Refining a nanobody against a Deinococcus response regulator

The starting design is a 113-residue nanobody that sits across helices and neighbouring loops of its target, a response regulator from Deinococcus. Every structure and outcome here is computed rather than measured.

Target sequence: MTMYTGTLDAPLRHTPPILLVEDGGAMRTLQRFLLQREGWPLLECRDLADARAVLATTTPALVILDVKLPSGSGLELLPLIDRSRTRVLVMSGAAAEADLAPGVADAFLAKPFELSTFTALIEQLTN

Starting nanobody: QVQLQESGGGLVQAGGSLRLSCAASGNPFGLAAMGWYRQAPGKEREFVAAIFRSGDTIYADSVKGRFTISRDNAKNTVYLQMNSLKPEDTAVYYCASLYFDYWGQGTQVTVSS

A model of the two together, with the target as the first chain:
């Protein structure tokens, strides 16, 4: 069997996709599994160039972005996001999140985090 | 710095069992979420199971009910008990730290029919 139809791994949601911007293989693979199991349409980017290209043509329901990426800070994507249509979850290592300006994102999640915290935030930010 | 070392892989008949171990050094482990991932030939690496420091676990649907992840915090070791193995479980299995993206070298599991 060579065909994978990942868009139908779980009950289909009729919503704009979640955009996941994360370079870490272990974390991104877990996040993909969790989001797909809940039926979210998902777009994945590992760096800023891919994310900019996606945002130029797509209006996601939610962007989950990691502050640290190989090509720079994920925060560089914020000016490209229409916050009236798209919610933003910023994920960061423990050292970075305390100094972000108010209103930069709709939520912040510091690593390390518990699974229940991640899933609750996704639910909150998507309704 | 964290080093992860997997062991316990091998050749087993379908329906058999194996227990994988992942020993960690460098001691951020009491705070870390740890996971098992696998990569079959010609496929992308996929999620198998994870365990969080709270003890919470999550499993891929393809292994739920057959595999059990556990941890021994005193030994900084994570285990994957694999029962009712199928040829489709044949892969290199990797232990990883989710928050730091550290990976072991992998251990081969081969399930013969």
């Amino acid at each position: 069997m060579t065909m994978y139809t990942g868009t139908l791994d779980a009950p289909l949601r009729h919503t704009p996709p979640i955009l996941l911007v994360e370079d870490g293989g272990a974390m991104r693979t877990l996040q993909r599994f969790l989001l797909q199991r809940e039926g979210w349409p998902l777009l994945e980017c590992r760096d800023l160039a891919d994310a900019r290209a996606v945002l130029a043509t797509t209006t996601p329901a939610l962007v989950i972005l990691d502050v640290k990426l190989p090509s720079g800070s994920g925060l560089e994507l914020l000016p490209l996001i229409d916050r009236s249509r798209t919610r933003v979850l910023v994920m960061s290592g423990a050292a970075a999140e305390a100094d972000l300006a108010p209103g930069v994102a709709d939520a912040f999640l510091a690593k390390p985090f518990e699974l229940s915290t991640f899933t609750a935030l996704i639910e909150q930010l998507t309704n | 710095q964290v080093q992860l070392q997997e062991s316990g892989g091998g050749l087993v008949q379908a329906g058999g069992s194996l227990r994988l171990s992942c020993a960690a050094s460098g001691n951020p482990f009491g705070l870390a979420a740890m996971g098992w991932y696998r990569q079959a030939p010609g496929k992308e690496r996929e999620f198998v199971a994870a365990i969080f420091r709270s003890g919470d676990t999550i499993y891929a649907d393809s292994v739920k009910g057959r595999f059990t992840i556990s941890r021994d915090n005193a030994k900084n070791t994570v285990y994957l008990q694999m029962n009712s193995l199928k040829p489709e479980d044949t892969a290199v299995y990797y232990c990883a730290s989710l928050y730091f993206d550290y990976w072991g070298q992998g251990t081969q599991v081969t399930v013969s029919s």

Numbering is sequential along each chain, with no antibody scheme. The nanobody's CDR3 reaches two target patches: Y99 lies against M27, K111, P112 and F113, while L98 and D101 meet the stretch from G24 to L30. In CDR2, F52, S54 and D56 gather around target E114, and I58 touches target F33, L34 and L115. Framework residues Y37, F47 and W103 rest along the target helix that carries A26 and F33.

Each step applies one or two swaps to the best design so far, and they are kept only if the variant scores above it.

1. What do F52->I and R53->Y do in CDR2? Result: The pair scores below the starting design. I52 still touches target E114 and L115, and Y53 meets target P112 more fully than arginine does. However, binder S54 loses its hydrogen bond to target E114, and binder K64 comes near the similarly charged target R37. Either may contribute, and neither swap is tested alone.

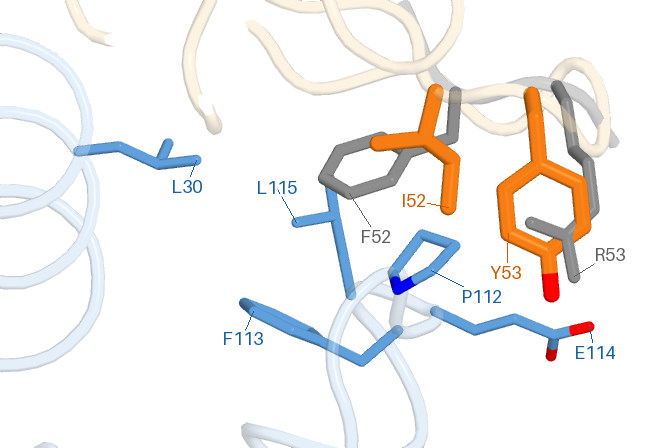
F52->I and R53->Y near target P112, E114 and L115, with old side chains gray, new ones orange and target residues blue. These views use one predicted model apiece and draw its polar contacts as dashes; the description keeps to bonds found in a majority of the models.

2. How does D56->E, a longer acid in CDR2, fare? Result: It scores above the starting design and is kept. Both acids sit near the negative target E114, but E56 also touches target L115 and hydrogen-bonds to the backbone of L115 and S116. The extra methylene probably supplies the necessary reach.

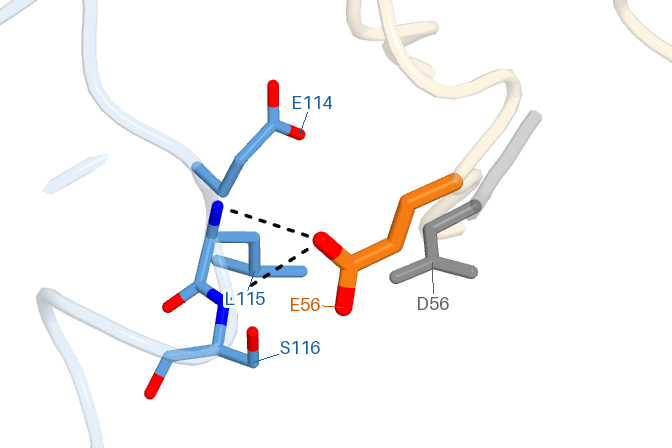
D56->E beside target E114, L115 and S116.

3. What follows from I58->D in CDR2 with Y99->L in CDR3? Result: The variant scores far below the best design so far. Its placement is too uncertain to read new contacts. Aspartate plausibly suits the nonpolar target F33, L34 and L115 poorly, and leucine may not cover the surface that tyrosine does around target M27 and F113.

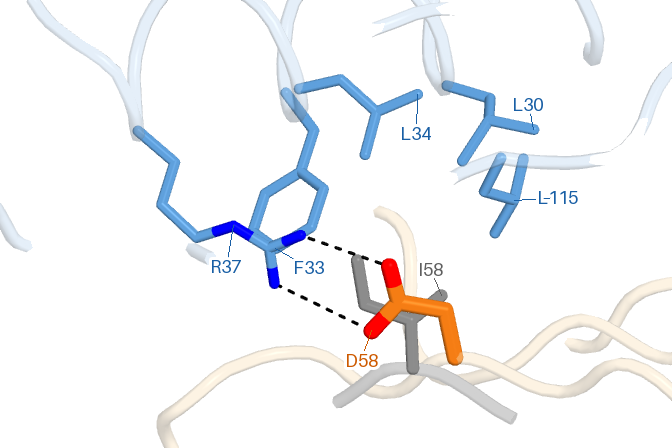
I58->D with target F33, L34, R37 and L115.

4. What if CDR3 takes Y99->I and D101->G? Result: This scores far below the best design so far, and no reliable binding arrangement emerges. The swaps remove both the ring against target P112 and F113 and the acid that hydrogen-bonds to the backbone of target G25 and A26. Their separate costs cannot be read here.

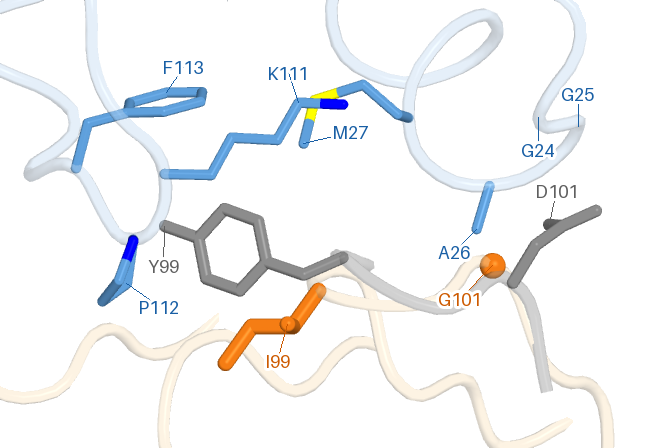
Y99->I and D101->G laid onto the earlier design's pose, near target G25, A26, P112 and F113.

5. And I58->Y together with D101->L? Result: The pair scores far below the best design so far, and the nanobody cannot be placed with confidence. Tyrosine may crowd the space isoleucine occupies by target F33 and L34, while a leucine side chain cannot accept hydrogen bonds from the target backbone as aspartate can.

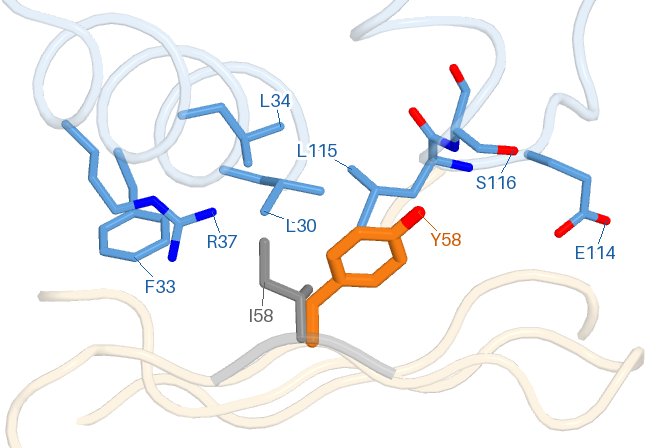
I58->Y laid onto the earlier design's pose, near target F33, L34 and L115.

6. How do A96->L and Y99->H affect CDR3? Result: They score far below the best design so far. L96 gains fuller contact with target A26. H99 retains the hydrogen bond to the target F113 backbone but loses target K111. Binder I58 also leaves target L115, and binder D101 loses target G24 and G25, suggesting that the pair unsettles the wider fit.

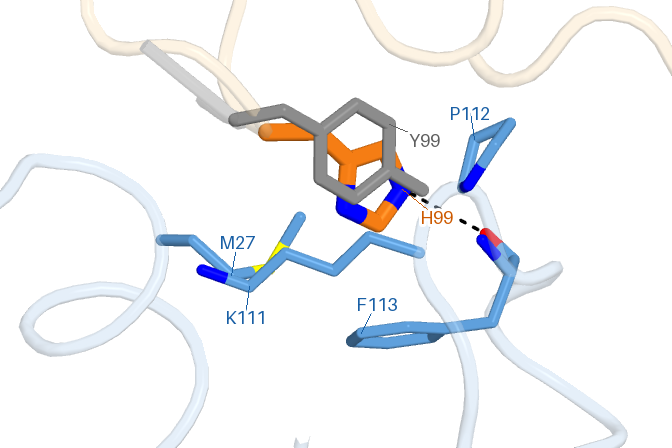
Y99->H among target M27, K111, P112 and F113.

7. What comes of A32->N in CDR1 with Y59->I in CDR2? Result: The variant scores below the best design so far. N32 rests more fully on target P112, while position 59 still only grazes target F33 and R37. Binder A60 gains target F33, and binder F52 loses target E114. These mixed changes offer no clear explanation.

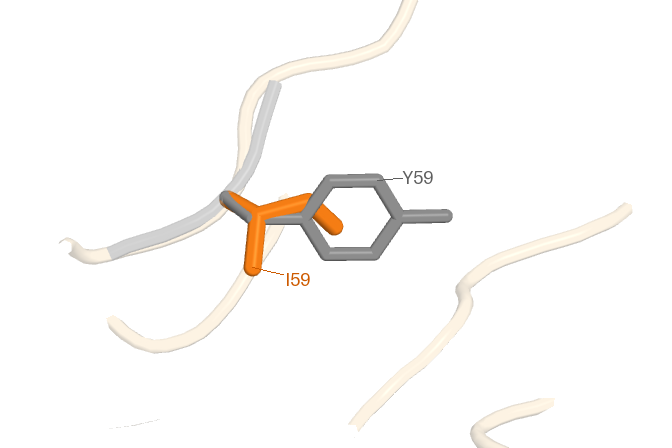
Y59->I, with no target residue close enough to draw.

8. What happens when Y99->F removes a hydroxyl from CDR3? Result: The swap scores above the best design so far and joins E56. The ring keeps its contacts with target M27, K111, P112 and F113, although the hydrogen bond to the F113 backbone disappears. This largely nonpolar patch seems to value the ring more than a polar group, which must shed water to enter.

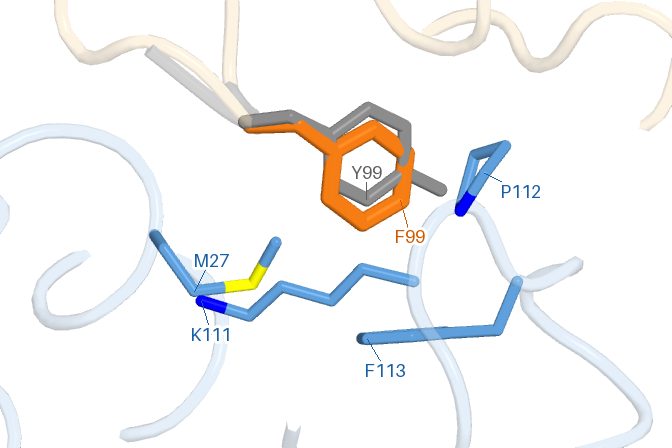
Y99->F among target M27, K111, P112 and F113.

9. What about E56->F in CDR2 and F99->W in CDR3? Result: Together they score far below the best design so far. F56 gives up glutamate's hydrogen bonds to target S116 and only brushes target L115, while W99 loses target K111. Binder F29 and A32 also leave target P112, and binder F52 leaves target E114. Lost hydrogen bonds and added bulk may both matter.

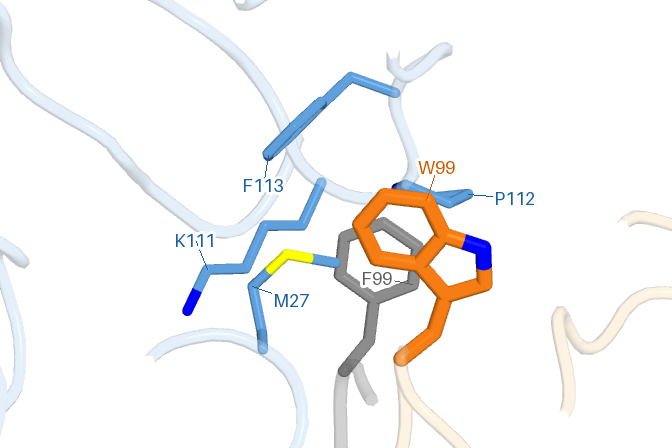
F99->W among target M27, K111, P112 and F113.

10. How does CDR3 respond to A96->W and L98->I? Result: The variant scores far below the best design so far. W96 presses against target G25 and A26, and I98 adds target A26 to leucine's contacts with M27 and L30. Meanwhile binder W103 loses target A26, and binder E56 loses its packing against target S116. The large tryptophan may displace its neighbours.

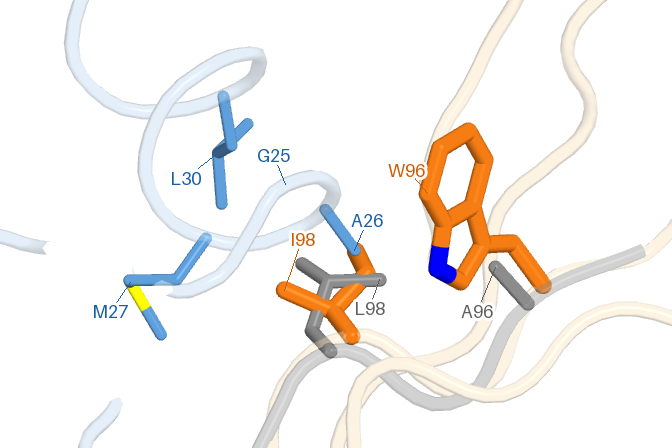
A96->W and L98->I near target G25, A26, M27 and L30.

11. What does I58->E do in CDR2? Result: It scores about level with the best design so far, so I58 stays. Glutamate maintains contact with target F33, L34 and L115 and adds a salt bridge to target R37. The cost of placing charge against a nonpolar surface may cancel that gain.

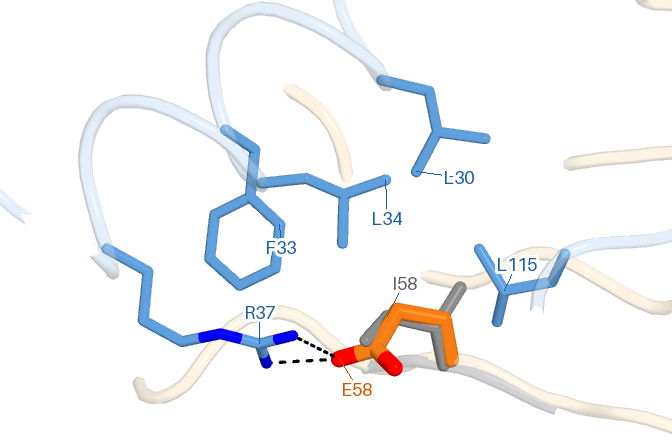
I58->E with target F33, L34, R37 and L115.

12. How does F29->W, a larger ring in CDR1, compare? Result: It scores about the same as the best design so far and is not kept. Either ring lies against target K111 and P112, so the added size finds no new partner.

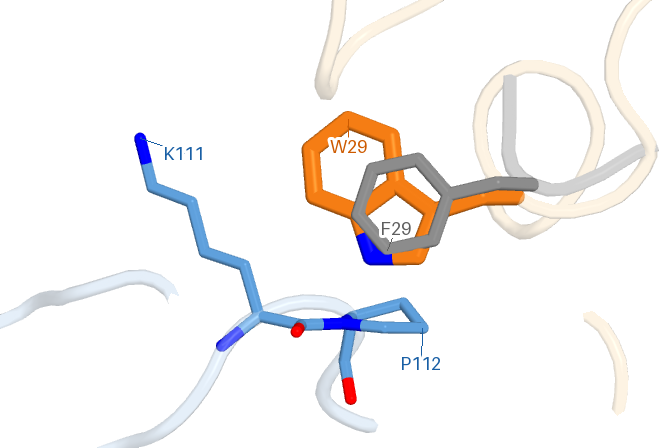
F29->W beside target K111 and P112.

13. What is the effect of D101->S in CDR3? Result: The swap scores below the best design so far. Serine still touches target G24 but loses the backbone hydrogen bonds to target G25 and A26. These residues begin a helix, where exposed backbone NH groups welcome a negative charge, which probably explains the preference for aspartate.

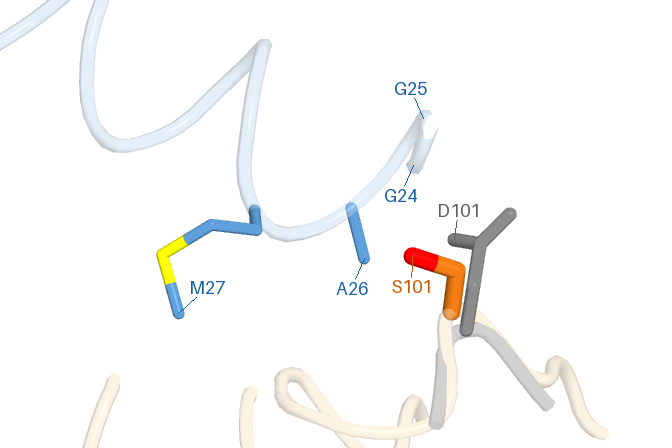
D101->S beside target G24, G25, A26 and M27.

14. What does S97->A change in CDR3? Result: It scores roughly even with the best design so far, and S97 remains. Serine only skims target A26, and alanine has no lasting target contact, although binder L98 now reaches A26. The hydroxyl appears to contribute little.

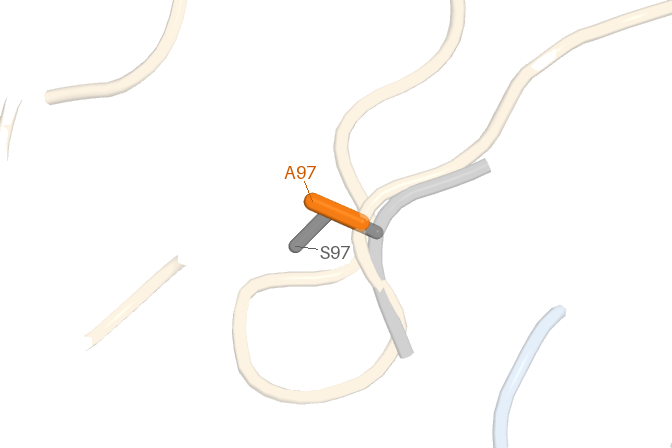
S97->A, with no target residue near enough to show.

15. Where does Y59->R in CDR2 land? Result: It scores about level with the best design so far and is set aside. Like tyrosine, arginine hardly meets target F33 and R37. Binder L98 picks up target A26, without evident benefit.

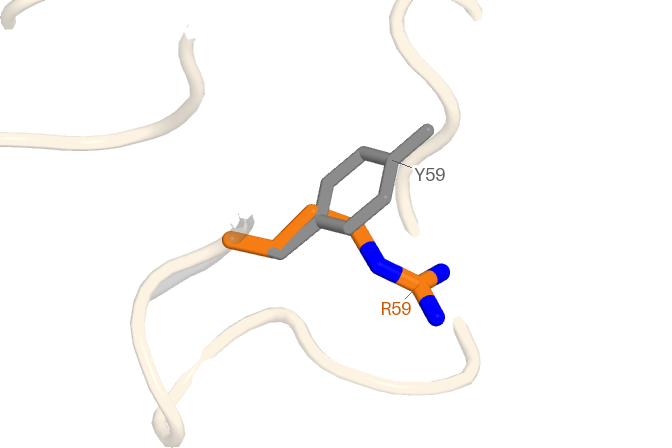
Y59->R, with no target residue within drawing range.

16. How do A32->D in CDR1 and L98->I in CDR3 fare? Result: The pair scores above the best design so far, and both are kept. D32 touches target P112 and I98 touches target M27 and L30, as their predecessors do. Binder W103 gains target G25, while binder F29 loses target P112. The contacts do not clearly explain the gain, and neither swap can take sole credit. Since I98 is accepted here, W96 is the likelier problem in step 10.

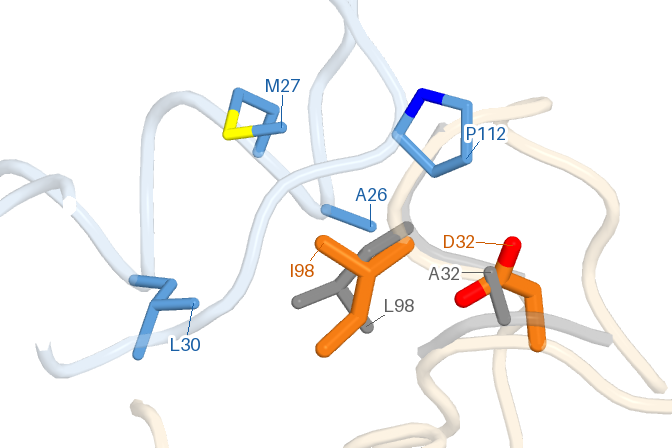
A32->D and L98->I with target A26, M27, L30 and P112.

17. What about Y59->Q in CDR2? Result: The variant scores much the same as the best design so far, so Y59 stays. Glutamine also makes only glancing contact with target F33 and R37, consistent with a position at the edge of the interface.

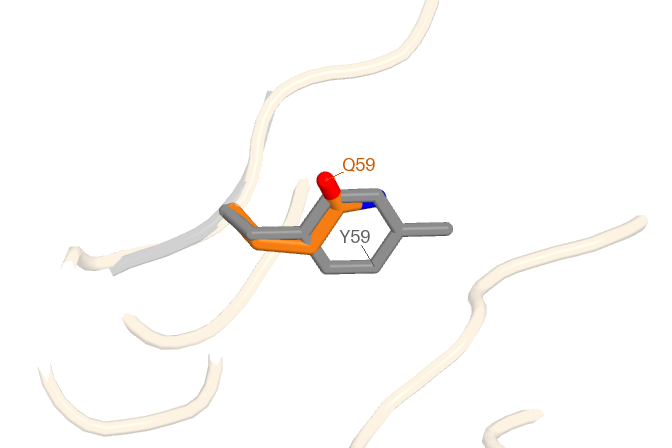
Y59->Q, with no target residue close enough to appear.

18. What happens with F99->L in CDR3? Result: It scores below the best design so far. Leucine holds target K111 and P112 but loses M27 and F113. Binder I98 gains target A26, yet binder D32 and E56 lose their packing against target P112 and L115, respectively. Leucine seems too small to span this patch.

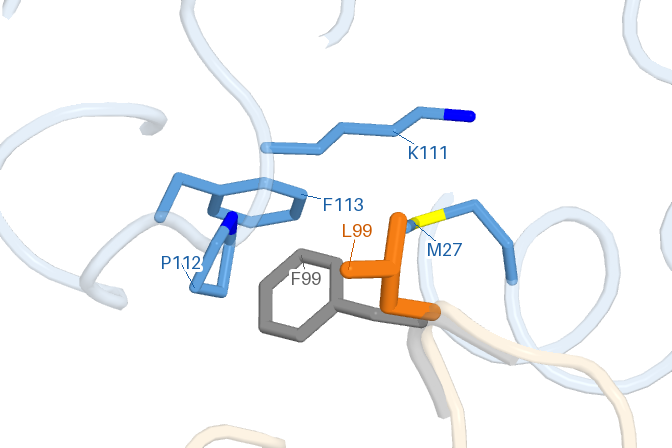
F99->L among target M27, K111, P112 and F113.

The best design overall comes from step 16 and carries A32->D, D56->E, L98->I and Y99->F. It scores far above the starting design, and its interface is predicted with confidence.

Final nanobody: QVQLQESGGGLVQAGGSLRLSCAASGNPFGLDAMGWYRQAPGKEREFVAAIFRSGETIYADSVKGRFTISRDNAKNTVYLQMNSLKPEDTAVYYCASIFFDYWGQGTQVTVSS

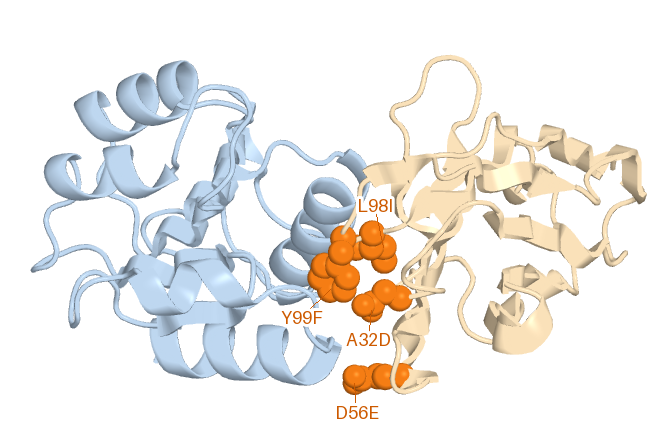
The final complex, with the target pale blue, the nanobody pale orange and side chains that differ from the start as orange spheres.

For this target, the predictions favor a nonpolar core flanked by acids that reach the target backbone. Single swaps support phenylalanine at binder position 99 to span target M27 and K111 to F113, aspartate at 101 for the helix start at target G25 and A26, and glutamate at 56 to reach target L115 and S116. Binder D32 and I98 are favored as a pair. Position 58 covers target F33, L34 and L115 about equally well with isoleucine or glutamate. Binder Y37, F47, F52, S54 and W103 complete the modelled interface, though none is varied alone.

The predictions disfavor leucine at 99 and serine at 101 and, on the less direct evidence of paired swaps, bulky residues at 96 or an aromatic ring at 56. The single swaps tried at 29, 59 and 97 make little difference.